The target was a predicted ester cyclase from Actinomycetes. Its binding site was a largely hydrophobic face of beta strands, with charged residues around the rim and a helix at one end, and a 65-residue minibinder lay across it using two helices.

Target sequence: MAARHAAALVEQFLRFLRTGDEQVATRTFATDIIDHVSGQRGLDIWRTLHGWLTATLADPAFDVHAIMSDGDRLMVWVTMRGRHIGNGFPNLTHLPITGREVAADAVHIFRITDGKLTEHWAVRDDLGLLRQLEPDSRQ

Starting binder: SMKKKFKKKLIILQKRQIQLLKLVNGDDDEETEQLIQILFAALKAFMGKDDGKISFDDLEKILMS

Folding the sequences together gives this model.
Amino acid sequence: MAARHAAALVEQFLRFLRTGDEQVATRTFATDIIDHVSGQRGLDIWRTLHGWLTATLADPAFDVHAIMSDGDRLMVWVTMRGRHIGNGFPNLTHLPITGREVAADAVHIFRITDGKLTEHWAVRDDLGLLRQLEPDSRQ
Amino acid sequence: SMKKKFKKKLIILQKRQIQLLKLVNGDDDEETEQLIQILFAALKAFMGKDDGKISFDDLEKILMS
């Protein structure tokens, strides 16, 4: 049961990022979730990330490489994929829109309390994403 | 083991984030220090209280190498 619950929470998390479905958000995140990356609380963090994602990538997809649970912590290693159609992520401002397919790894760490995600940590491969979007004379 | 592979991947990504911020802002700015603290918190969250006796100094050296 714990492994199925962890996989379901991961699937719901990634589905919210792709779709912005508010019913998915209420099932997945505690309303007072703490994001240690931004230092912010609440569901607006995820609504913002959904908006940034869909403004940046067409057809966003996630490949899950691993899910690991340890006590009340849930950890997931993913690759985010899509086609570059805009610069919704703030670190991409002023880049030309490339139309390129991109892929960027991330590790997400959550705390689970009462069947919902209550805290979040993450490390994303922003360097790798930016390098894929640079002008490239690769010969 | 899976935990070891996961930890290795996490550390690789953390080093890349530090590399990026240093390229943008230089070595010794407050944004770099804030990133290091955020990355340190993520590594601590991954390891929990069972860090295998890795000191905070050792973690910092790993990320700054």

Every structure and binding outcome here was computed, not measured. Three-letter names such as Val123 belong to the target, while binder residues are spelled out or given by position.

Trial 1 changed lysine 3 to arginine, leucine 13 to serine, arginine 16 to histidine and isoleucine 38 to leucine. Lysine 3 and arginine 16 had formed salt bridges with Asp70 and Asp125, leucine 13 had covered Ala106 and Val123, and isoleucine 38 had grazed His36 and Val37. The set was predicted to be very harmful, with no reliable binding pose. Small, polar serine probably could not replace leucine's hydrophobic contact.

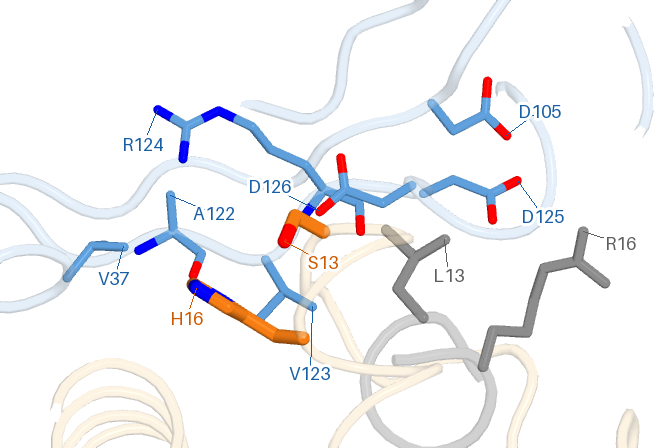
Leucine 13 to serine and arginine 16 to histidine, overlaid on the earlier pose near Asp105, Val123 and Asp125, with old side chains gray, new ones orange and target residues blue. These views use one predicted model apiece and draw its polar contacts as dashes; the description keeps to bonds found in a majority of the models.

Trial 2 tried methionine 2 to valine, glutamine 14 to tyrosine, glutamine 17 to tyrosine and phenylalanine 46 to tryptophan. Position 2 had brushed Ala66, 14 had rested on Val123, 17 had hydrogen bonded to Asp126 and the Arg124 backbone, and 46 had lain on Met75. The variant ranked far lower and could not be placed convincingly. Three larger aromatics may have crowded the interface.

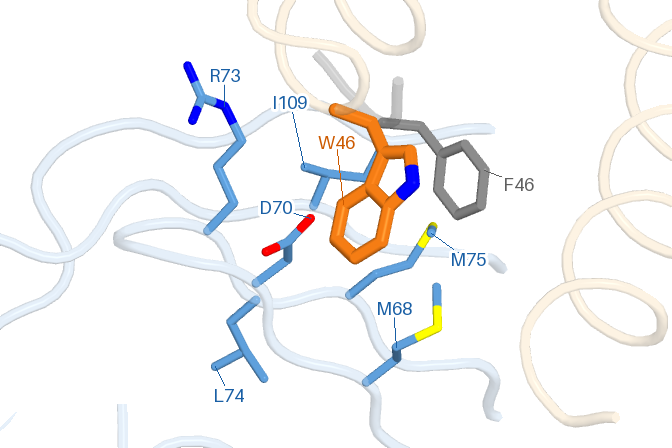
Phenylalanine 46 to tryptophan, beside Arg73, Met75 and Ile109.

In trial 3, the replacements were leucine 23 to glutamate, leucine 35 to isoleucine and isoleucine 38 to lysine. All were peripheral: 23 had skimmed Leu127, 38 had skimmed His36 and Val37, and 35 had no lasting contact. They were expected to reduce affinity. Glutamate gained a salt bridge with Arg131, but the backbone of position 46 lost its hydrogen bond to Arg73. An exposed charge pair may have been poor compensation.

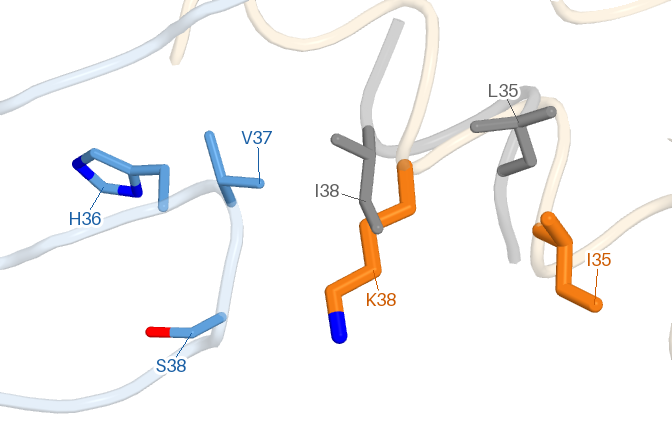
Isoleucine 38 to lysine and leucine 35 to isoleucine, with His36, Val37 and Ser38.

Trial 4 combined lysine 3 to leucine, arginine 16 to leucine and leucine 39 to alanine, altering the partners of Asp70, Asp125 and Val123, respectively. It ranked much lower, without a dependable pose. Removing both salt bridges while trimming a hydrophobic contact may have been too much at once.

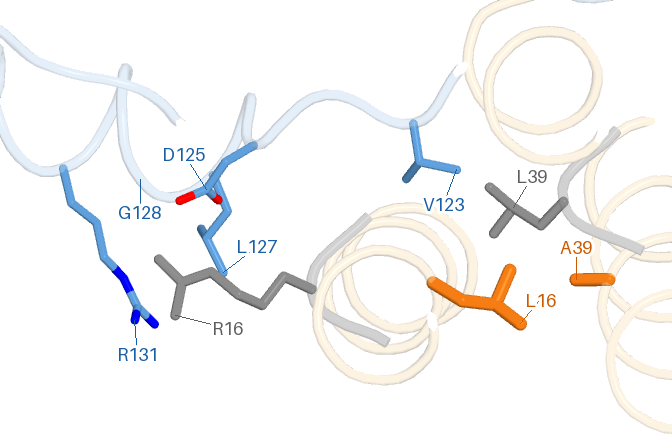
Arginine 16 to leucine and leucine 39 to alanine on the earlier pose, near Val123, Asp125 and Leu127.

Trial 5 brought lysine 3 to tyrosine, glutamine 14 to methionine, alanine 42 to isoleucine and alanine 45 to valine. Lysine 3 had touched Met68 as well as Asp70, and glutamine 14 had touched Val123. Alanine 42 had hardly reached Ile109, Trp121 and Val123, while alanine 45 had sat on Trp121. The set was predicted to be helpful, and all four were carried forward in the current lead. Isoleucine now pressed against Trp121 and Val123, and the other three kept their nonpolar partners. Better hydrophobic coverage probably outweighed losing the Asp70 salt bridge and leucine 39's contact with Val123, though no replacement was tested alone.

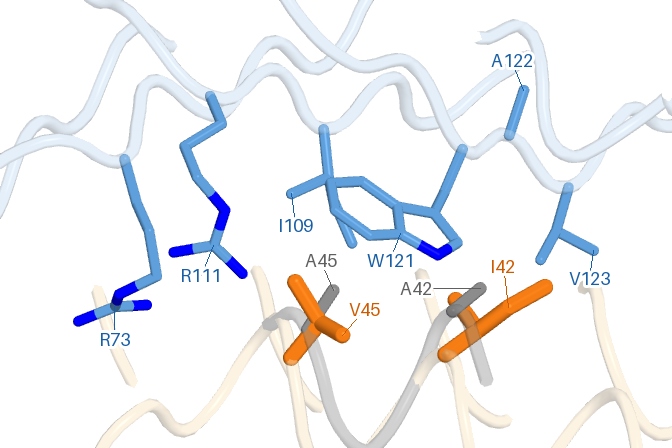
Alanine 45 to valine and alanine 42 to isoleucine, near Arg73, Trp121 and Val123.

Next, trial 6 changed methionine 2 to leucine, lysine 9 to valine, leucine 10 to arginine and isoleucine 42 to phenylalanine. Position 2 had touched Ala66, 9 had crossed Trp77 to pair with Asp105, 10 had covered Val107 and Val123, and 42 had met Trp121 and Val123. Affinity was expected to fall sharply, and no credible pose emerged. Burying arginine against two valines was a likely cost, as was losing the Asp105 salt bridge.

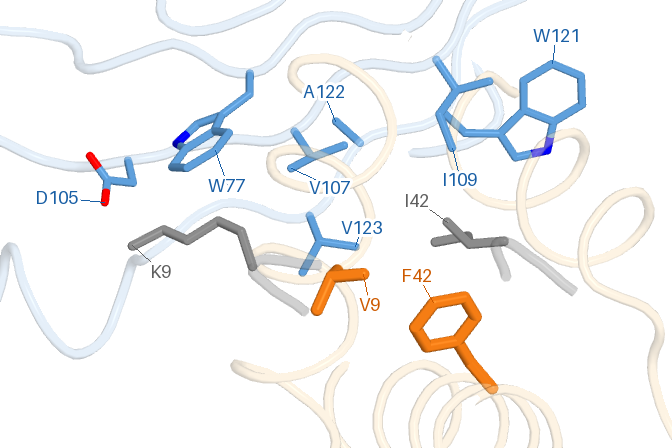
Isoleucine 42 to phenylalanine and lysine 9 to valine on the earlier pose, near Trp77, Asp105 and Trp121.

Trial 7 made phenylalanine 6 to tryptophan, leucine 10 to lysine, leucine 13 to tyrosine and methionine 14 to tyrosine. Phenylalanine 6 had spanned a patch including Ala66, Met75 and Trp77, and the others had all touched Val123. This ranked far below the current lead, with its placement unresolved. The flat sheet probably offered little room for larger rings and no partner for a buried charge.

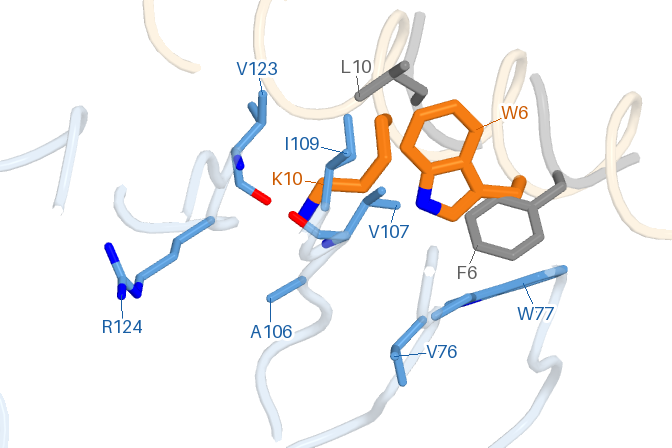
Phenylalanine 6 to tryptophan and leucine 10 to lysine on the earlier pose, near Trp77, Val107 and Val123.

For trial 8, the replacements were tyrosine 3 to arginine, lysine 9 to arginine, leucine 10 to lysine and arginine 16 to alanine. The old residues had contacted Met68, Asp105, Val107 and Asp125, respectively. The combination was predicted to be strongly harmful and gave no trustworthy pose. A charge at position 10 was again a suspect, and alanine was probably too short to cover Asp125 and Leu127.

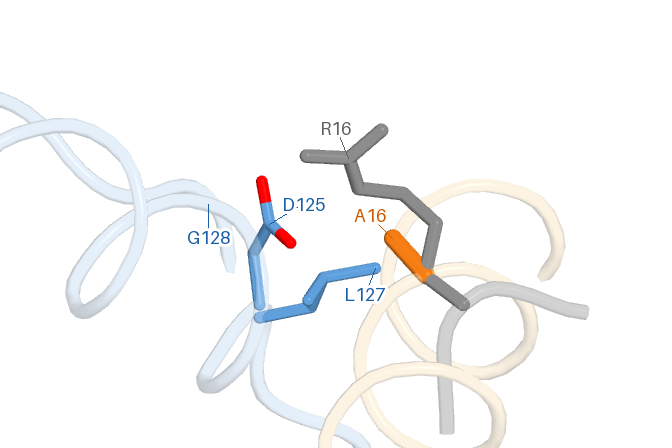
Arginine 16 to alanine on the earlier pose, beside Asp125, Leu127 and Gly128.

Trial 9 introduced phenylalanine 6 to isoleucine, isoleucine 38 to lysine and glycine 52 to histidine. Only phenylalanine had consistent contacts, including Ala66, Met68, Met75, Trp77 and Val107. The variant ranked higher and became the current lead, keeping all three. Isoleucine covered a smaller patch of Ala66, Ile67, Met75 and Val107, and lysine 9 gained Val107 as leucine 13 lost it. The compact side chain may have seated the helix better, but indirect effects from 38 and 52, still clear of the target, could not be excluded.

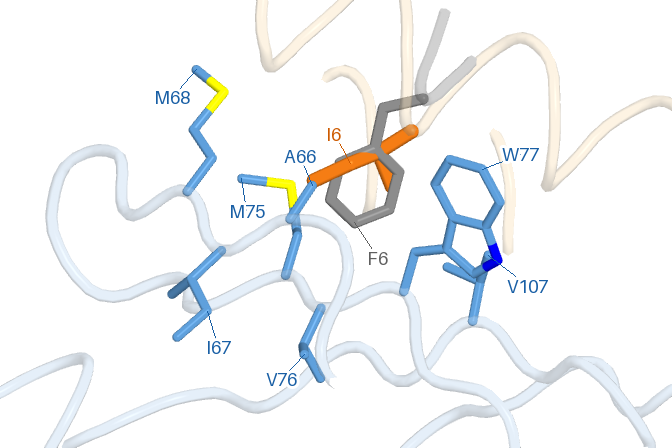
Phenylalanine 6 to isoleucine, among Ala66, Ile67, Met75 and Val107.

Trial 10 tested leucine 13 to glutamate, arginine 16 to lysine, leucine 20 to valine and methionine 47 to alanine. Position 13 had lain between Asp105 and Asp125, 16 had paired with Asp125, 20 had covered Leu127 and Leu130, and 47 had grazed Arg73. A large reduction in affinity was expected, and the pose was uncertain. Glutamate between two aspartates plausibly added repulsion to the loss of leucine's packing.

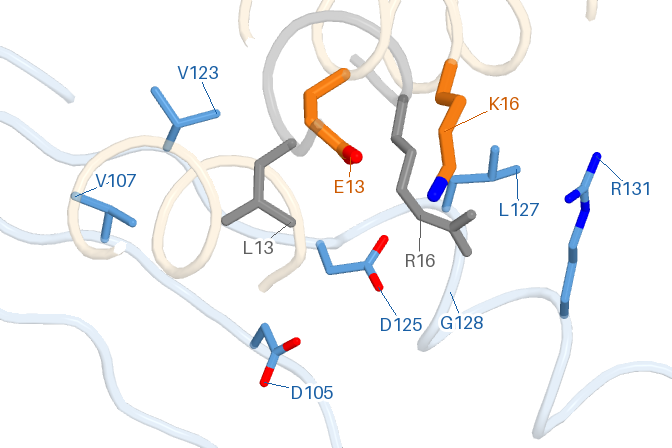
Leucine 13 to glutamate and arginine 16 to lysine on the earlier pose, near Asp105, Val123 and Asp125.

In trial 11 came lysine 9 to valine, arginine 16 to valine and glutamine 17 to tryptophan. The originals had made polar bonds to Asp105, Asp125, and Arg124 and Asp126, respectively. The design ranked far lower, with no settled pose. Stripping out so many of the bonds that orient the first helix was a likely cause.

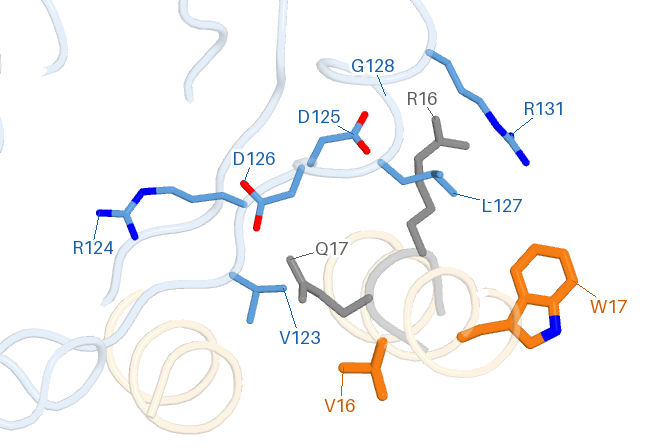
Glutamine 17 to tryptophan and arginine 16 to valine on the earlier pose, near Arg124, Asp125 and Asp126.

Trial 12 changed lysine 9 to glutamate, arginine 16 to leucine, phenylalanine 46 to leucine and methionine 47 to isoleucine. Positions 9 and 16 had paired with Asp105 and Asp125, 46 had covered Met75 and Ile109, and 47 had brushed Arg73. These were predicted to be very harmful, leaving no reliable complex. The charge reversal probably turned attraction to Asp105 into repulsion.

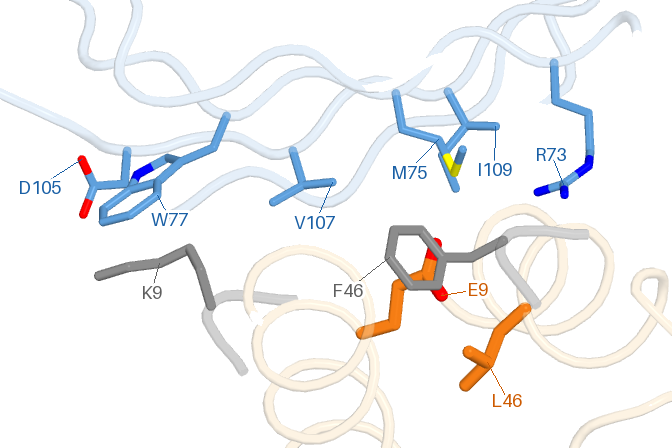
Lysine 9 to glutamate and phenylalanine 46 to leucine on the earlier pose, near Met75, Asp105 and Ile109.

Trial 13 grouped arginine 16 to lysine, glutamine 17 to leucine, leucine 20 to valine and valine 45 to threonine. Their partners had included Asp125, Asp126, Leu130 and Trp121, in that order. Predicted affinity dropped steeply, and the binder found no convincing position. Leucine could not reproduce glutamine's side-chain hydrogen bonds, and valine may have fallen short of the target helix.

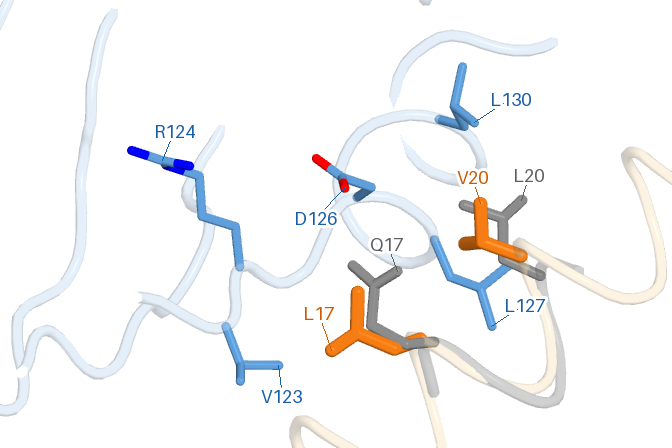
Glutamine 17 to leucine and leucine 20 to valine on the earlier pose, near Arg124, Asp126 and Leu130.

Trial 14 used methionine 2 to isoleucine, isoleucine 6 to tyrosine, leucine 10 to phenylalanine and glutamine 17 to aspartate. The first three had lined the sheet from Ala66 to Val123, and glutamine had bonded to Arg124 and Asp126. It ranked far beneath the current lead and lacked a credible pose. The rings may have fitted poorly, while aspartate would have faced a like charge at Asp126.

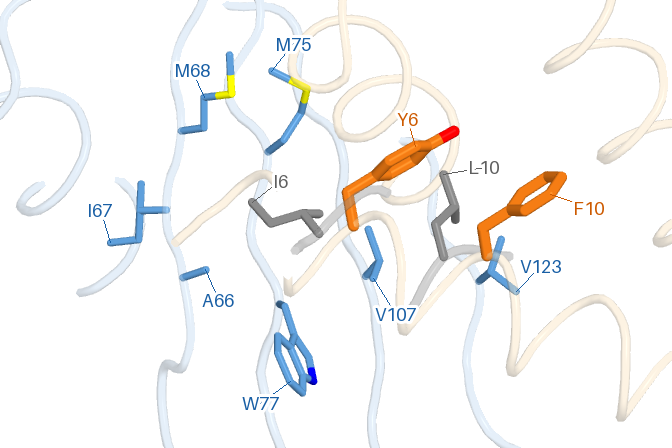
Isoleucine 6 to tyrosine and leucine 10 to phenylalanine on the earlier pose, near Met75, Val107 and Val123.

Trial 15 involved isoleucine 6 to leucine, glutamine 19 to leucine, leucine 39 to arginine and valine 45 to leucine. Position 6 had covered Ala66, Ile67, Met75 and Val107, 19 had touched Leu127, 39 had skimmed Val123, and 45 had sat on Trp121. The set was expected to reduce affinity greatly. Leucine 6 traded Ile67 and Val107 for Met68 and Trp77, leucine 19 stayed on Leu127, and leucine 45 added contacts with Arg73 and Ile109. Arginine now lay on Val123, and glutamine 17 lost its bond to Asp126. Those last two changes may have outweighed the extra packing.

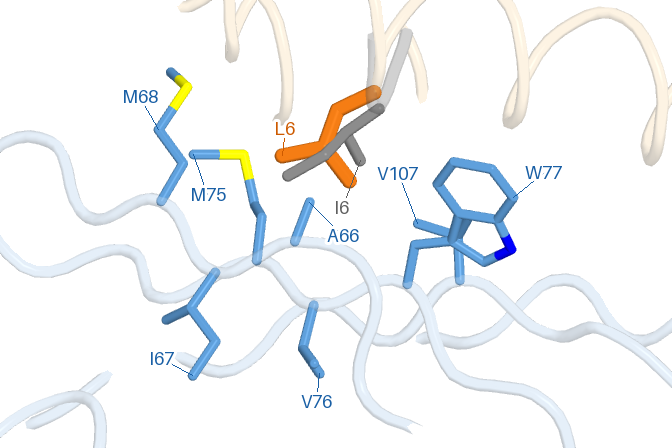
Isoleucine 6 to leucine, among Ala66, Met68, Met75 and Trp77.

Trial 16 tried isoleucine 42 to leucine, valine 45 to glutamine and glycine 48 to tyrosine. Both 42 and 45 had rested on Trp121, 42 had also met Val123, and 48 had grazed Arg73. The variant ranked lower. Leucine lost Val123, glutamine scarcely reached Trp121 or Arg73, and tyrosine found no stable partner. The backbone bonds from 45 and 46 to Arg73 also disappeared, suggesting a loosened second helix despite a new bond from lysine 38 to the His36 backbone.

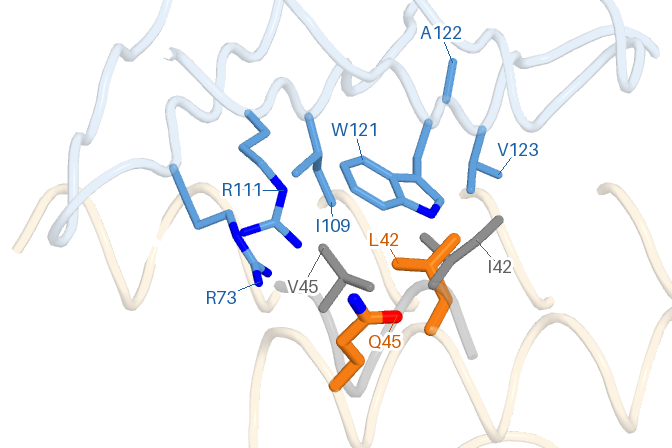
Isoleucine 42 to leucine and valine 45 to glutamine, near Arg73, Trp121 and Val123.

In trial 17, the replacements were methionine 2 to glutamine, methionine 14 to phenylalanine and lysine 49 to tryptophan. The methionines had touched Ala66 and Val123, respectively, and lysine had no regular partner. Together they were predicted to be severely harmful. The contacts stayed the same and did not explain why, although both earlier variants with a ring at 14 had also fared badly.

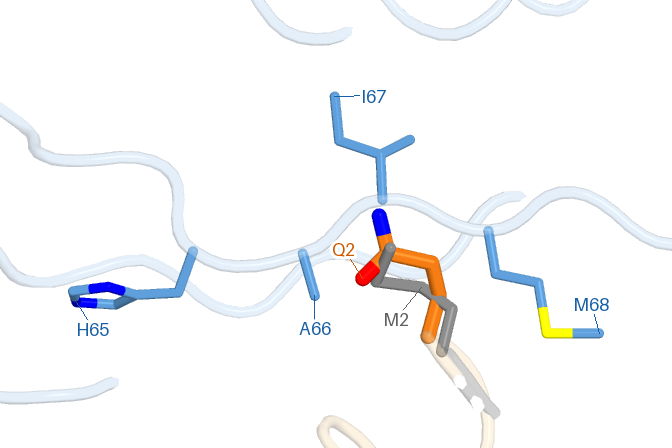
Methionine 2 to glutamine, beside His65, Ala66 and Ile67.

Trial 18 changed lysine 5 to glutamate, lysine 9 to arginine, arginine 16 to tyrosine and phenylalanine 46 to methionine. Both lysines had touched Trp77, 9 and 16 had paired with Asp105 and Asp125, and 46 had covered Met75 and Ile109. The set was predicted to be harmless, ranking about level, and was not carried forward. Glutamate largely withdrew from Trp77, but arginine kept the Asp105 salt bridge, methionine kept the contacts of 46, and tyrosine lay on Asp125 and Leu127. Losing the Asp125 salt bridge was thus tolerable here, perhaps because tyrosine preserved the packing without placing a positive charge near Arg131.

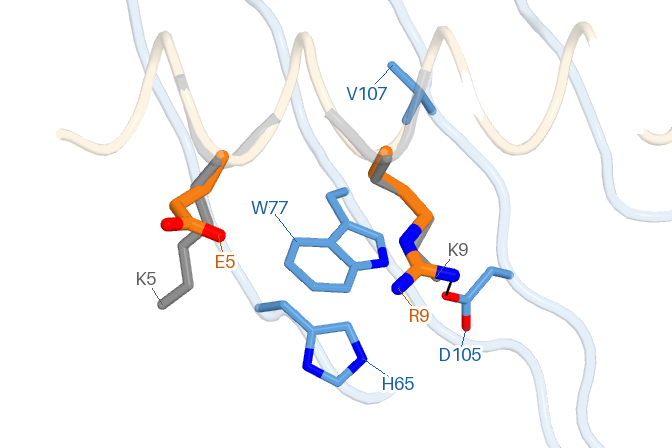
Lysine 9 to arginine and lysine 5 to glutamate, near Trp77, Asp105 and Val107.

The best design was the one from trial 9, which also carried the replacements of trial 5. It ranked far higher than the start, with a confidently predicted interface.

Final binder: SMYKKIKKKLIILMKRQIQLLKLVNGDDDEETEQLIQKLFAILKVFMGKDDHKISFDDLEKILMS

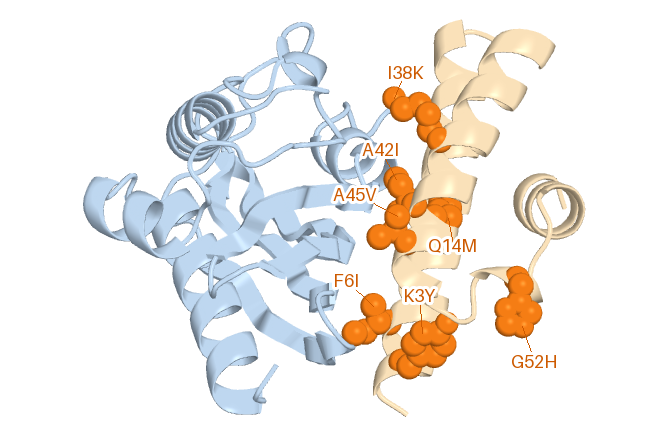
The final complex, with the target pale blue, the binder pale orange and side chains that differ from the start as orange spheres.

Since replacements always came in groups, the preferences at single positions remained inferences. The predictions favored moderately sized hydrophobic side chains across the sheet: isoleucine at 6 on Ala66, Met75 and Val107, leucines at 10 and 13 and methionine at 14 around Val123, and branched isoleucine and valine at 42 and 45 on Trp121. Phenylalanine or methionine suited 46, over Met75 and Ile109, with the nearby backbone bonded to Arg73.

Around the rim, they favored tyrosine at 3 on Met68, a positive residue at 9 for Asp105, arginine or tyrosine at 16 over Asp125 and Leu127, glutamine at 17 for Arg124 and Asp126, and leucine at 20 against the target helix. They disfavored designs with charges at 10 or 13, acids facing the target's aspartates, tyrosine or tryptophan at 6, aromatic rings at 10, 13, 14, 17 or 42, or polar side chains at 45.